Substitutions in a minibinder against Streptomyces epoxide hydrolase

The target was epoxide hydrolase from Streptomyces: MQDEQKRKEIVAEYFRKVNEGDVDAIVEMFTENATIEDPVGKDVREGRAAQREYFNSNVTAEVTIEPGHLSAGQDGKSVAVALAAEMTNILDPNRTRVKINAVDVFTLTPEGKIDSMRVFWGMTDIGV

The starting binder was: SNDNPGEQLKIYKRVLKKIEKAIAMLEEKIRKAKGDTGAMQDMIDNLMILYVVVDKKYKRGELDLEQLEKYDRFVDKKEEEIKKL

The two are predicted to dock like this:
Amino acid sequence: MQDEQKRKEIVAEYFRKVNEGDVDAIVEMFTENATIEDPVGKDVREGRAAQREYFNSNVTAEVTIEPGHLSAGQDGKSVAVALAAEMTNILDPNRTRVKINAVDVFTLTPEGKIDSMRVFWGMTDIGV
Amino acid sequence: SNDNPGEQLKIYKRVLKKIEKAIAMLEEKIRKAKGDTGAMQDMIDNLMILYVVVDKKYKRGELDLEQLEKYDRFVDKKEEEIKKL
Repeated sequence: MQDEQKRKEIVAEYFRKVNEGDVDAIVEMFTENATIEDPVGKDVREGRAAQREYFNSNVTAEVTIEPGHLSAGQDGKSVAVALAAEMTNILDPNRTRVKINAVDVFTLTPEGKIDSMRVFWGMTDIGV
Repeated sequence: SNDNPGEQLKIYKRVLKKIEKAIAMLEEKIRKAKGDTGAMQDMIDNLMILYVVVDKKYKRGELDLEQLEKYDRFVDKKEEEIKKL
């Protein structure tokens, strides 16, 4: 119960930090060798340098995230959440803002750091 | 607005094919890359999003000939940039 609640609070804080755009604060929530797979099925980003590039790109695109209900895994480490991300497509000459409906799955270490994040979305999940 | 629907359809189809080609070019560059590929992956993600934007706006009648030509020129420029990576 309380372990699940602590995991959810950490993930909720992650979304707040992403919405604030503070890359240094975000990466401090991850282990140094944590992996980011976004979207699932593409190259996995691993390590602090890749984490910073990933979140710097989010800031550049003015990403904002509205998470839904956070669900705890019964494995002692996971949190899953469906979310809506809004962002500017910086390659679009009209700078269209788009919405991506995604599911994030996190795993956390016992010390409360994120050691993996997998983000599920495909072309059919993009709203214009 | 849509004064030339045959020409609009032609350009629309061409833009989508060019976006697909640009993505394929980036995927090949990533396979051959020795270092960090994050920037190229970001370009792929943005091109995938652009594909959906152009496709949905065209199908809704929200793109005129001038806007389609702008996308066409933009993707040409992007292809040239990708060749230099």

All structures and binding outcomes here were computed rather than measured, and reflect how a predictive model rated each mutant's interface.

The first mutant changed D to Y at binder position 36, and predicted binding was unchanged. This loop aspartate had been close to the target's E53, another negative charge, whereas tyrosine hydrogen-bonded to E53 and lay against it. The friendlier pairing did not translate into a gain, so the starting design remained the incumbent.

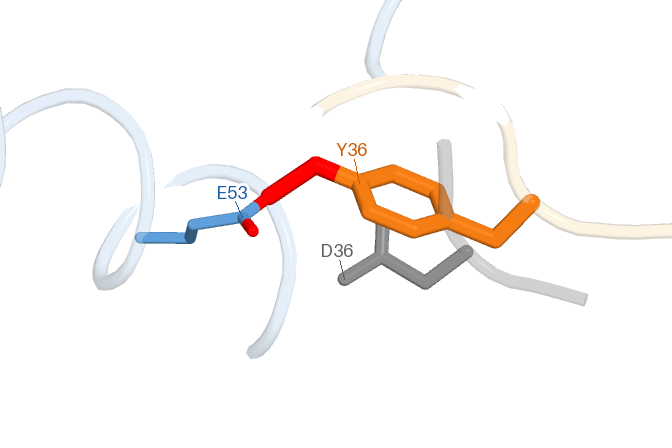
D to Y at position 36 near the target's E53, with the old side chain gray, the new one orange and target residues blue. In every panel, a dashed line is a polar contact in that particular model; the description keeps to bonds found in a majority of the models.

D to T at position 42, in helix 2, ranked higher than the start. The aspartate had formed a salt bridge with the target's R45 and a hydrogen bond to its S57. Threonine traded these for a hydrogen bond to R45, and the binder's G38 gained a backbone hydrogen bond to the same arginine. A neutral side chain may have let this end of the helix settle better, although the binder's D45 now lay near the target's like-charged D38. This mutant became the incumbent.

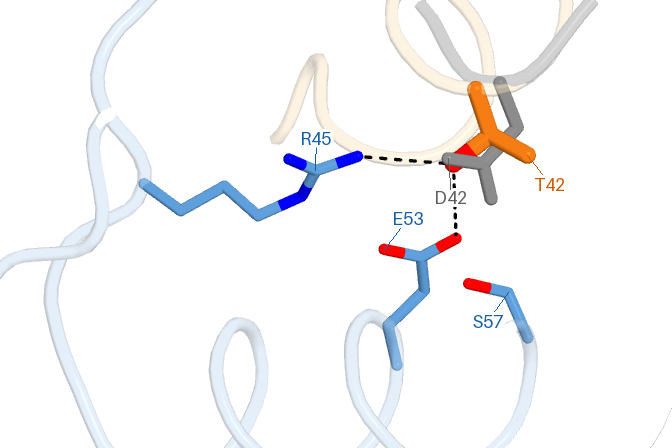
D to T at position 42, with the target's R45, E53 and S57.

Combining E to N at position 27 with D to T at position 45 made no appreciable difference to the ranking. Position 27 lost its salt bridge to the target's K42, while T45 still rested on the target's W121 and no longer put a negative charge beside D38. A loss and a gain might have cancelled, or neither may have mattered much. Neither substitution was kept.

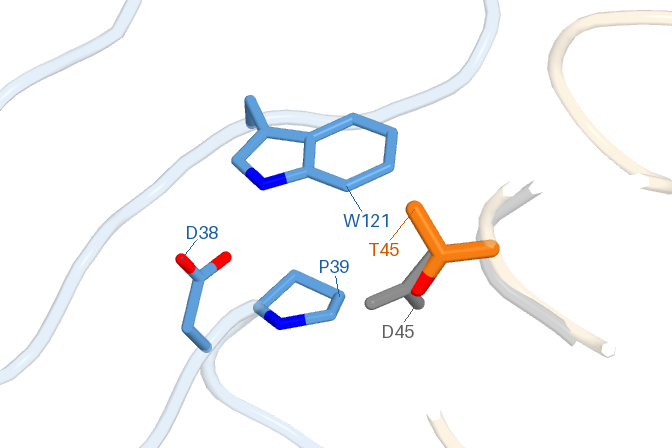
D to T at position 45, with the target's D38, P39 and W121.

The mutant with N to L at position 46 and L to E at position 50 was predicted to bind more weakly. L46 preserved the contact with the target's L91, and both new residues hydrogen-bonded to its N89, the leucine through the backbone. However, E50 put a carboxylate against the target's D92, where leucine had been, and the binder's T37 and G38 lost their hydrogen bonds to the target. Charge repulsion was a plausible cause, but the substitutions were not tested separately, and both were dropped.

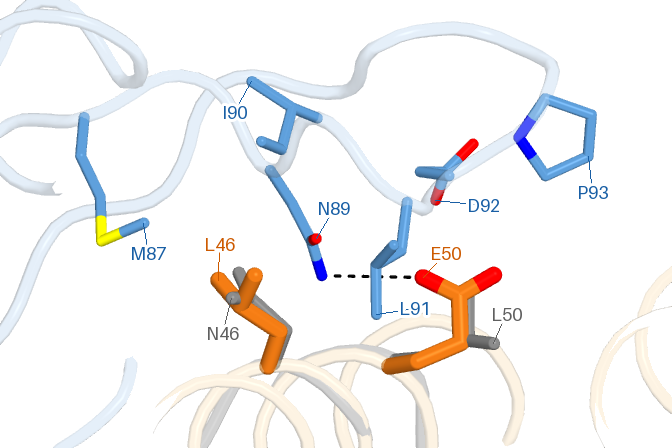
N to L at position 46 and L to E at position 50, with target residues including N89, L91 and D92.

M to W at position 48 gave a predicted loss and was discarded. Both side chains touched the target's M123, so the larger, stiffer ring found no new partner and may have fitted less comfortably than flexible methionine. The salt bridge from the binder's E27 to the target's K42 also disappeared, though an earlier mutant had lost that without a net penalty.

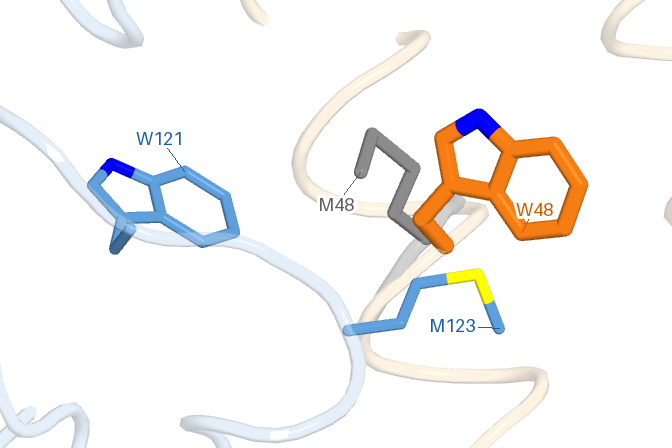
M to W at position 48, with the target's W121 and M123.

With L to V at position 47 and K to W at position 70, predicted binding was reduced. Leucine had lain against the target's L91, which the shorter valine hardly reached, while tryptophan met the target's P93 just as lysine had. The binder's I49 also drew away from the target's I100. Thinner hydrophobic packing could explain the result, but neither substitution could be singled out, and the incumbent stood.

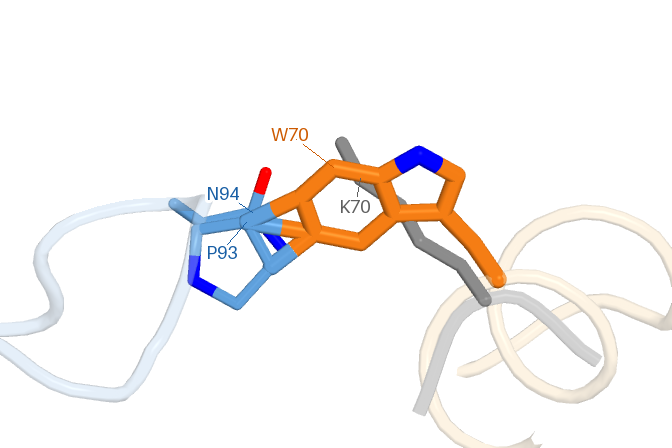
K to W at position 70, with the target's P93 and N94.

Y to V at position 51 ranked level with the incumbent. Valine still reached the target's M123, and the binder's I49 picked up a contact with the target's I126. The aromatic ring seemed dispensable, but with no advantage to valine, Y51 stayed.

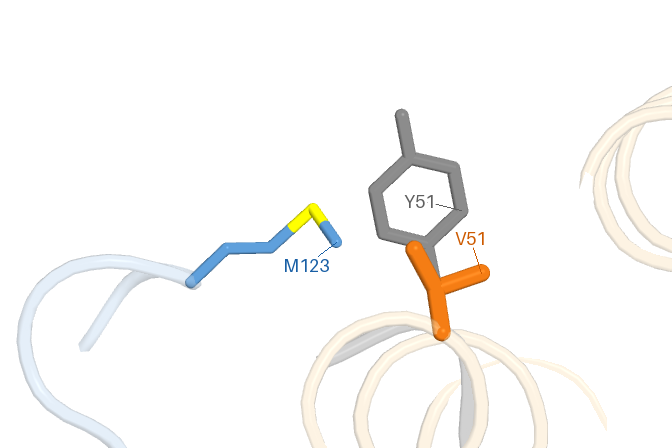
Y to V at position 51, with the target's M123.

The next mutant paired I to S at position 49 with K to R at position 70, and the predicted effect was neutral. Isoleucine had nestled among the target's N89, V98 and I100, whereas serine offered only a hydrogen bond to N89. Arginine maintained lysine's contact with the target's P93. The new hydrogen bond perhaps offset the lost packing, and neither change was carried forward.

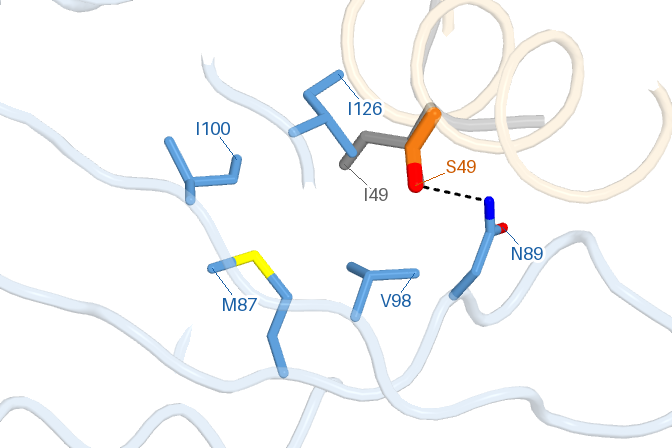
I to S at position 49, with target residues including N89, V98 and I100.

D to P at position 45 together with K to E at position 78 left predicted binding where it was. Proline stayed against the target's W121 and removed the charge near its D38, but the binder's T37 and G38 lost their hydrogen bonds to the target. Proline cannot donate a helical backbone hydrogen bond, so some distortion may have cancelled any benefit. Position 78 only grazed the target's L91 with either charge. The pair was set aside.

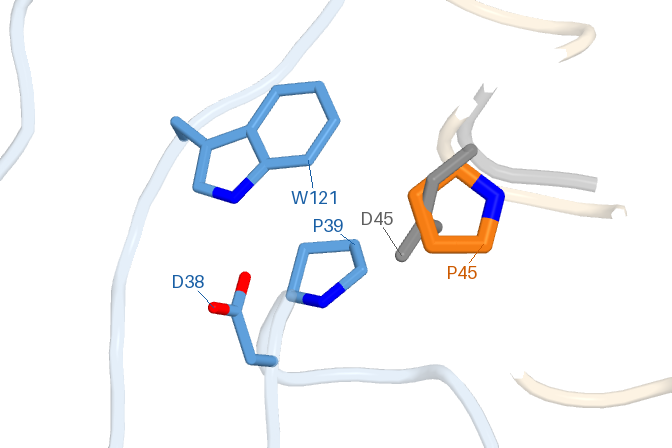
D to P at position 45, with the target's D38, P39 and W121.

Changing I to K at position 30, in helix 1, did not move the ranking. Isoleucine had scarcely reached the target's D43, while lysine lay against it and formed a salt bridge. Such pairs often repay little more than the cost of shedding water, which may have applied here. I30 was retained.

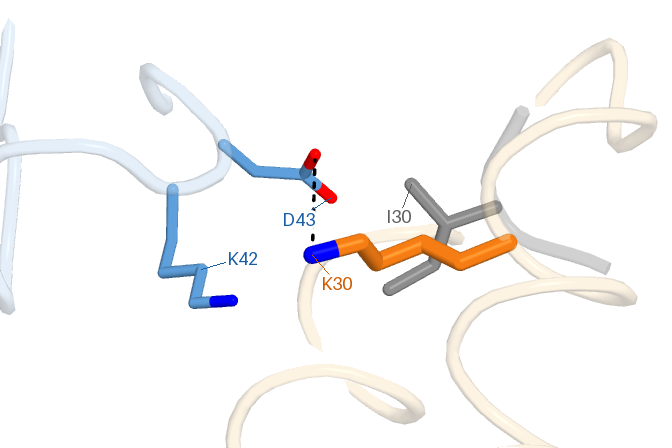
I to K at position 30, with the target's K42 and D43.

F to S at position 74, in helix 3, produced a predicted gain. Phenylalanine had leaned on the target's L91 and P93. Serine kept the P93 contact and hydrogen-bonded to the backbone of L91, suggesting that a small polar group suited the edge of this loop better than a bulky ring. S74 joined T42 in the incumbent.

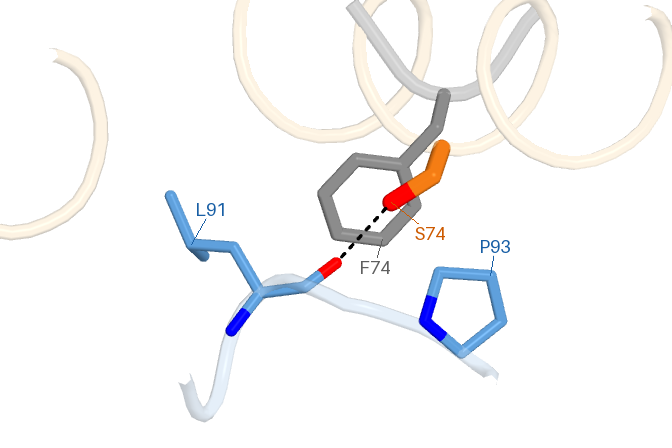
F to S at position 74, with the target's L91 and P93.

After D to N at position 45, the binder was predicted to bind more tightly, and N45 was adopted. Asparagine remained on the target's W121 and replaced the like-charge pairing with a hydrogen bond to the backbone of the target's D38. The binder's Q41 also gained a hydrogen bond to the backbone of the target's D43, and the binder's M48 reached W121. Threonine and proline had removed the same charge without a gain, so the amide's hydrogen bonding may have been the difference, although each of those came with a second substitution.

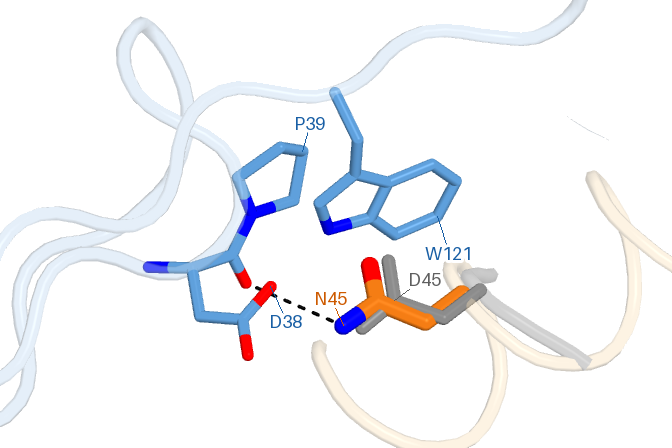
D to N at position 45, with the target's D38, P39 and W121.

I to V at position 49 ranked about the same as the new incumbent and was not kept. Valine held on to the target's N89 and V98 but fell short of its I100, so that contact apparently contributed little.

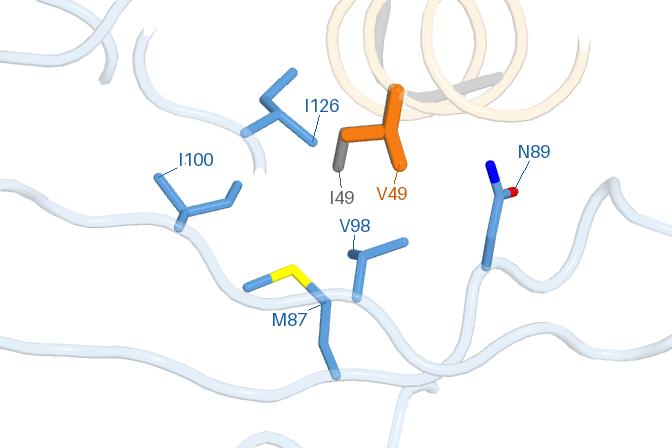
I to V at position 49, with target residues including N89, V98 and I100.

Q to Y at position 41 caused a large predicted loss. Glutamine had fitted against the target's K42, D43 and R45 while hydrogen-bonding to the D43 backbone. Tyrosine still touched K42 and D43 but lost that bond and the R45 contact. Elsewhere, the binder's E27 lost its salt bridge, T37 its hydrogen bond to D43, and M48 its contact with the target's W121. The ring was probably too bulky for this spot and disturbed the surrounding interface. Q41 stayed.

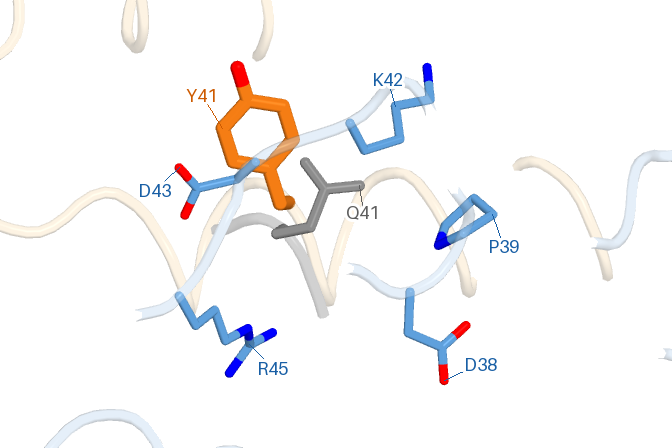
Q to Y at position 41, with target residues including K42, D43 and R45.

For V to I at position 53 plus K to I at position 78, the predicted effect was positive. Valine had touched the target's T96 and V128, and the longer isoleucine also reached its N89 and V98. I78 rested on the target's L91, as lysine did in the incumbent, but with a wholly nonpolar side chain. The binder's I49 gained contact with the target's I126 and its K70 hydrogen-bonded to the target's N94, while S74 lost its hydrogen bond. Fuller hydrophobic packing was a likely reason, though the credit could not be divided. Both substitutions entered the incumbent.

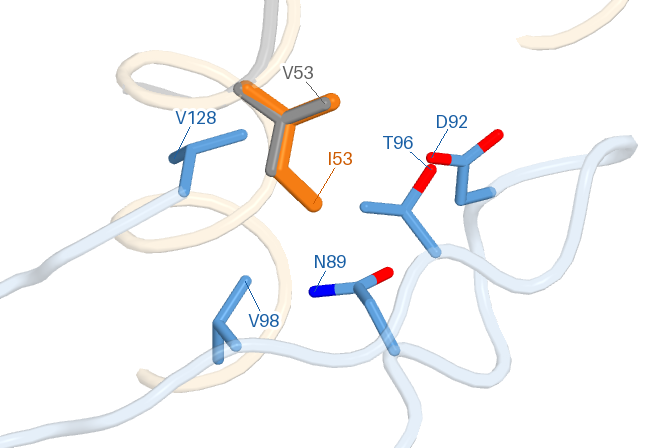
V to I at position 53, with target residues including N89, T96, V98 and V128.

I to E at position 49 left predicted binding essentially unchanged. Glutamate hydrogen-bonded to the target's N89 and still touched its V98, but gave up I100 and I126, and the binder's K70 lost its bond to the target's N94. As with serine, a polar contact may have compensated for lost packing. I49 was retained.

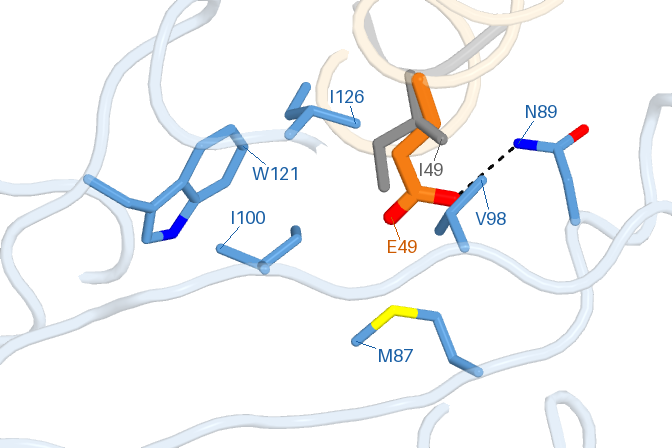
I to E at position 49, with target residues including N89, V98, I100 and I126.

The best design overall therefore carried T42, N45, I53, S74 and I78. It ranked far higher than the start, and its interface was predicted with confidence. Its sequence was: SNDNPGEQLKIYKRVLKKIEKAIAMLEEKIRKAKGDTGAMQTMINNLMILYVIVDKKYKRGELDLEQLEKYDRSVDKIEEEIKKL

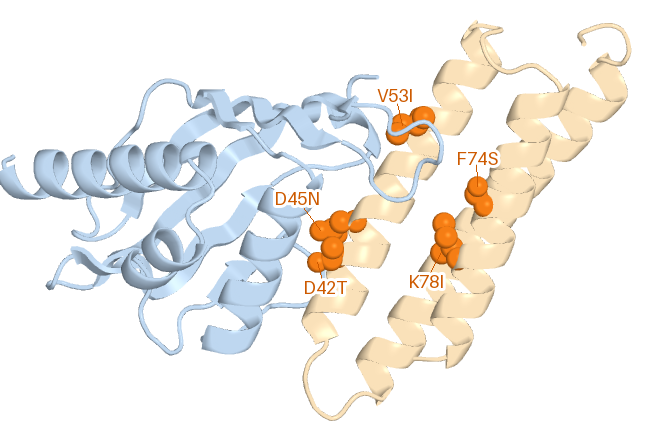
The final complex, with the target pale blue, the binder pale orange and the side chains that differ from the start as orange spheres.

For this target, the predictions favored an interface carried mainly by helix 2, with neutral polar residues at its beginning. Glutamine at binder position 41, threonine at 42 and asparagine at 45 supplied hydrogen bonds to the charged patch around the target's D38, D43, R45 and E53. Further along, the best design was largely hydrophobic, with L47 on the target's L91, M48 on its W121 and M123, and I53 on its V98 and V128. On helix 3, the predictions favored a small serine at 74 beside the target's P93, and isoleucine at 78, which was tested only together with I53. The binder's V52, K56, K57, R60 and Y71 also met the target but were never varied.

Positions 49 and 51 tolerated the replacements tried, and new polar contacts from 30 and 36 brought no predicted benefit. The predictions argued against aromatic bulk at 48, at 74 and above all at 41. With less certainty, because these came in double mutants, they also disfavored shortening L47 and placing an acid at position 50 next to the target's D92.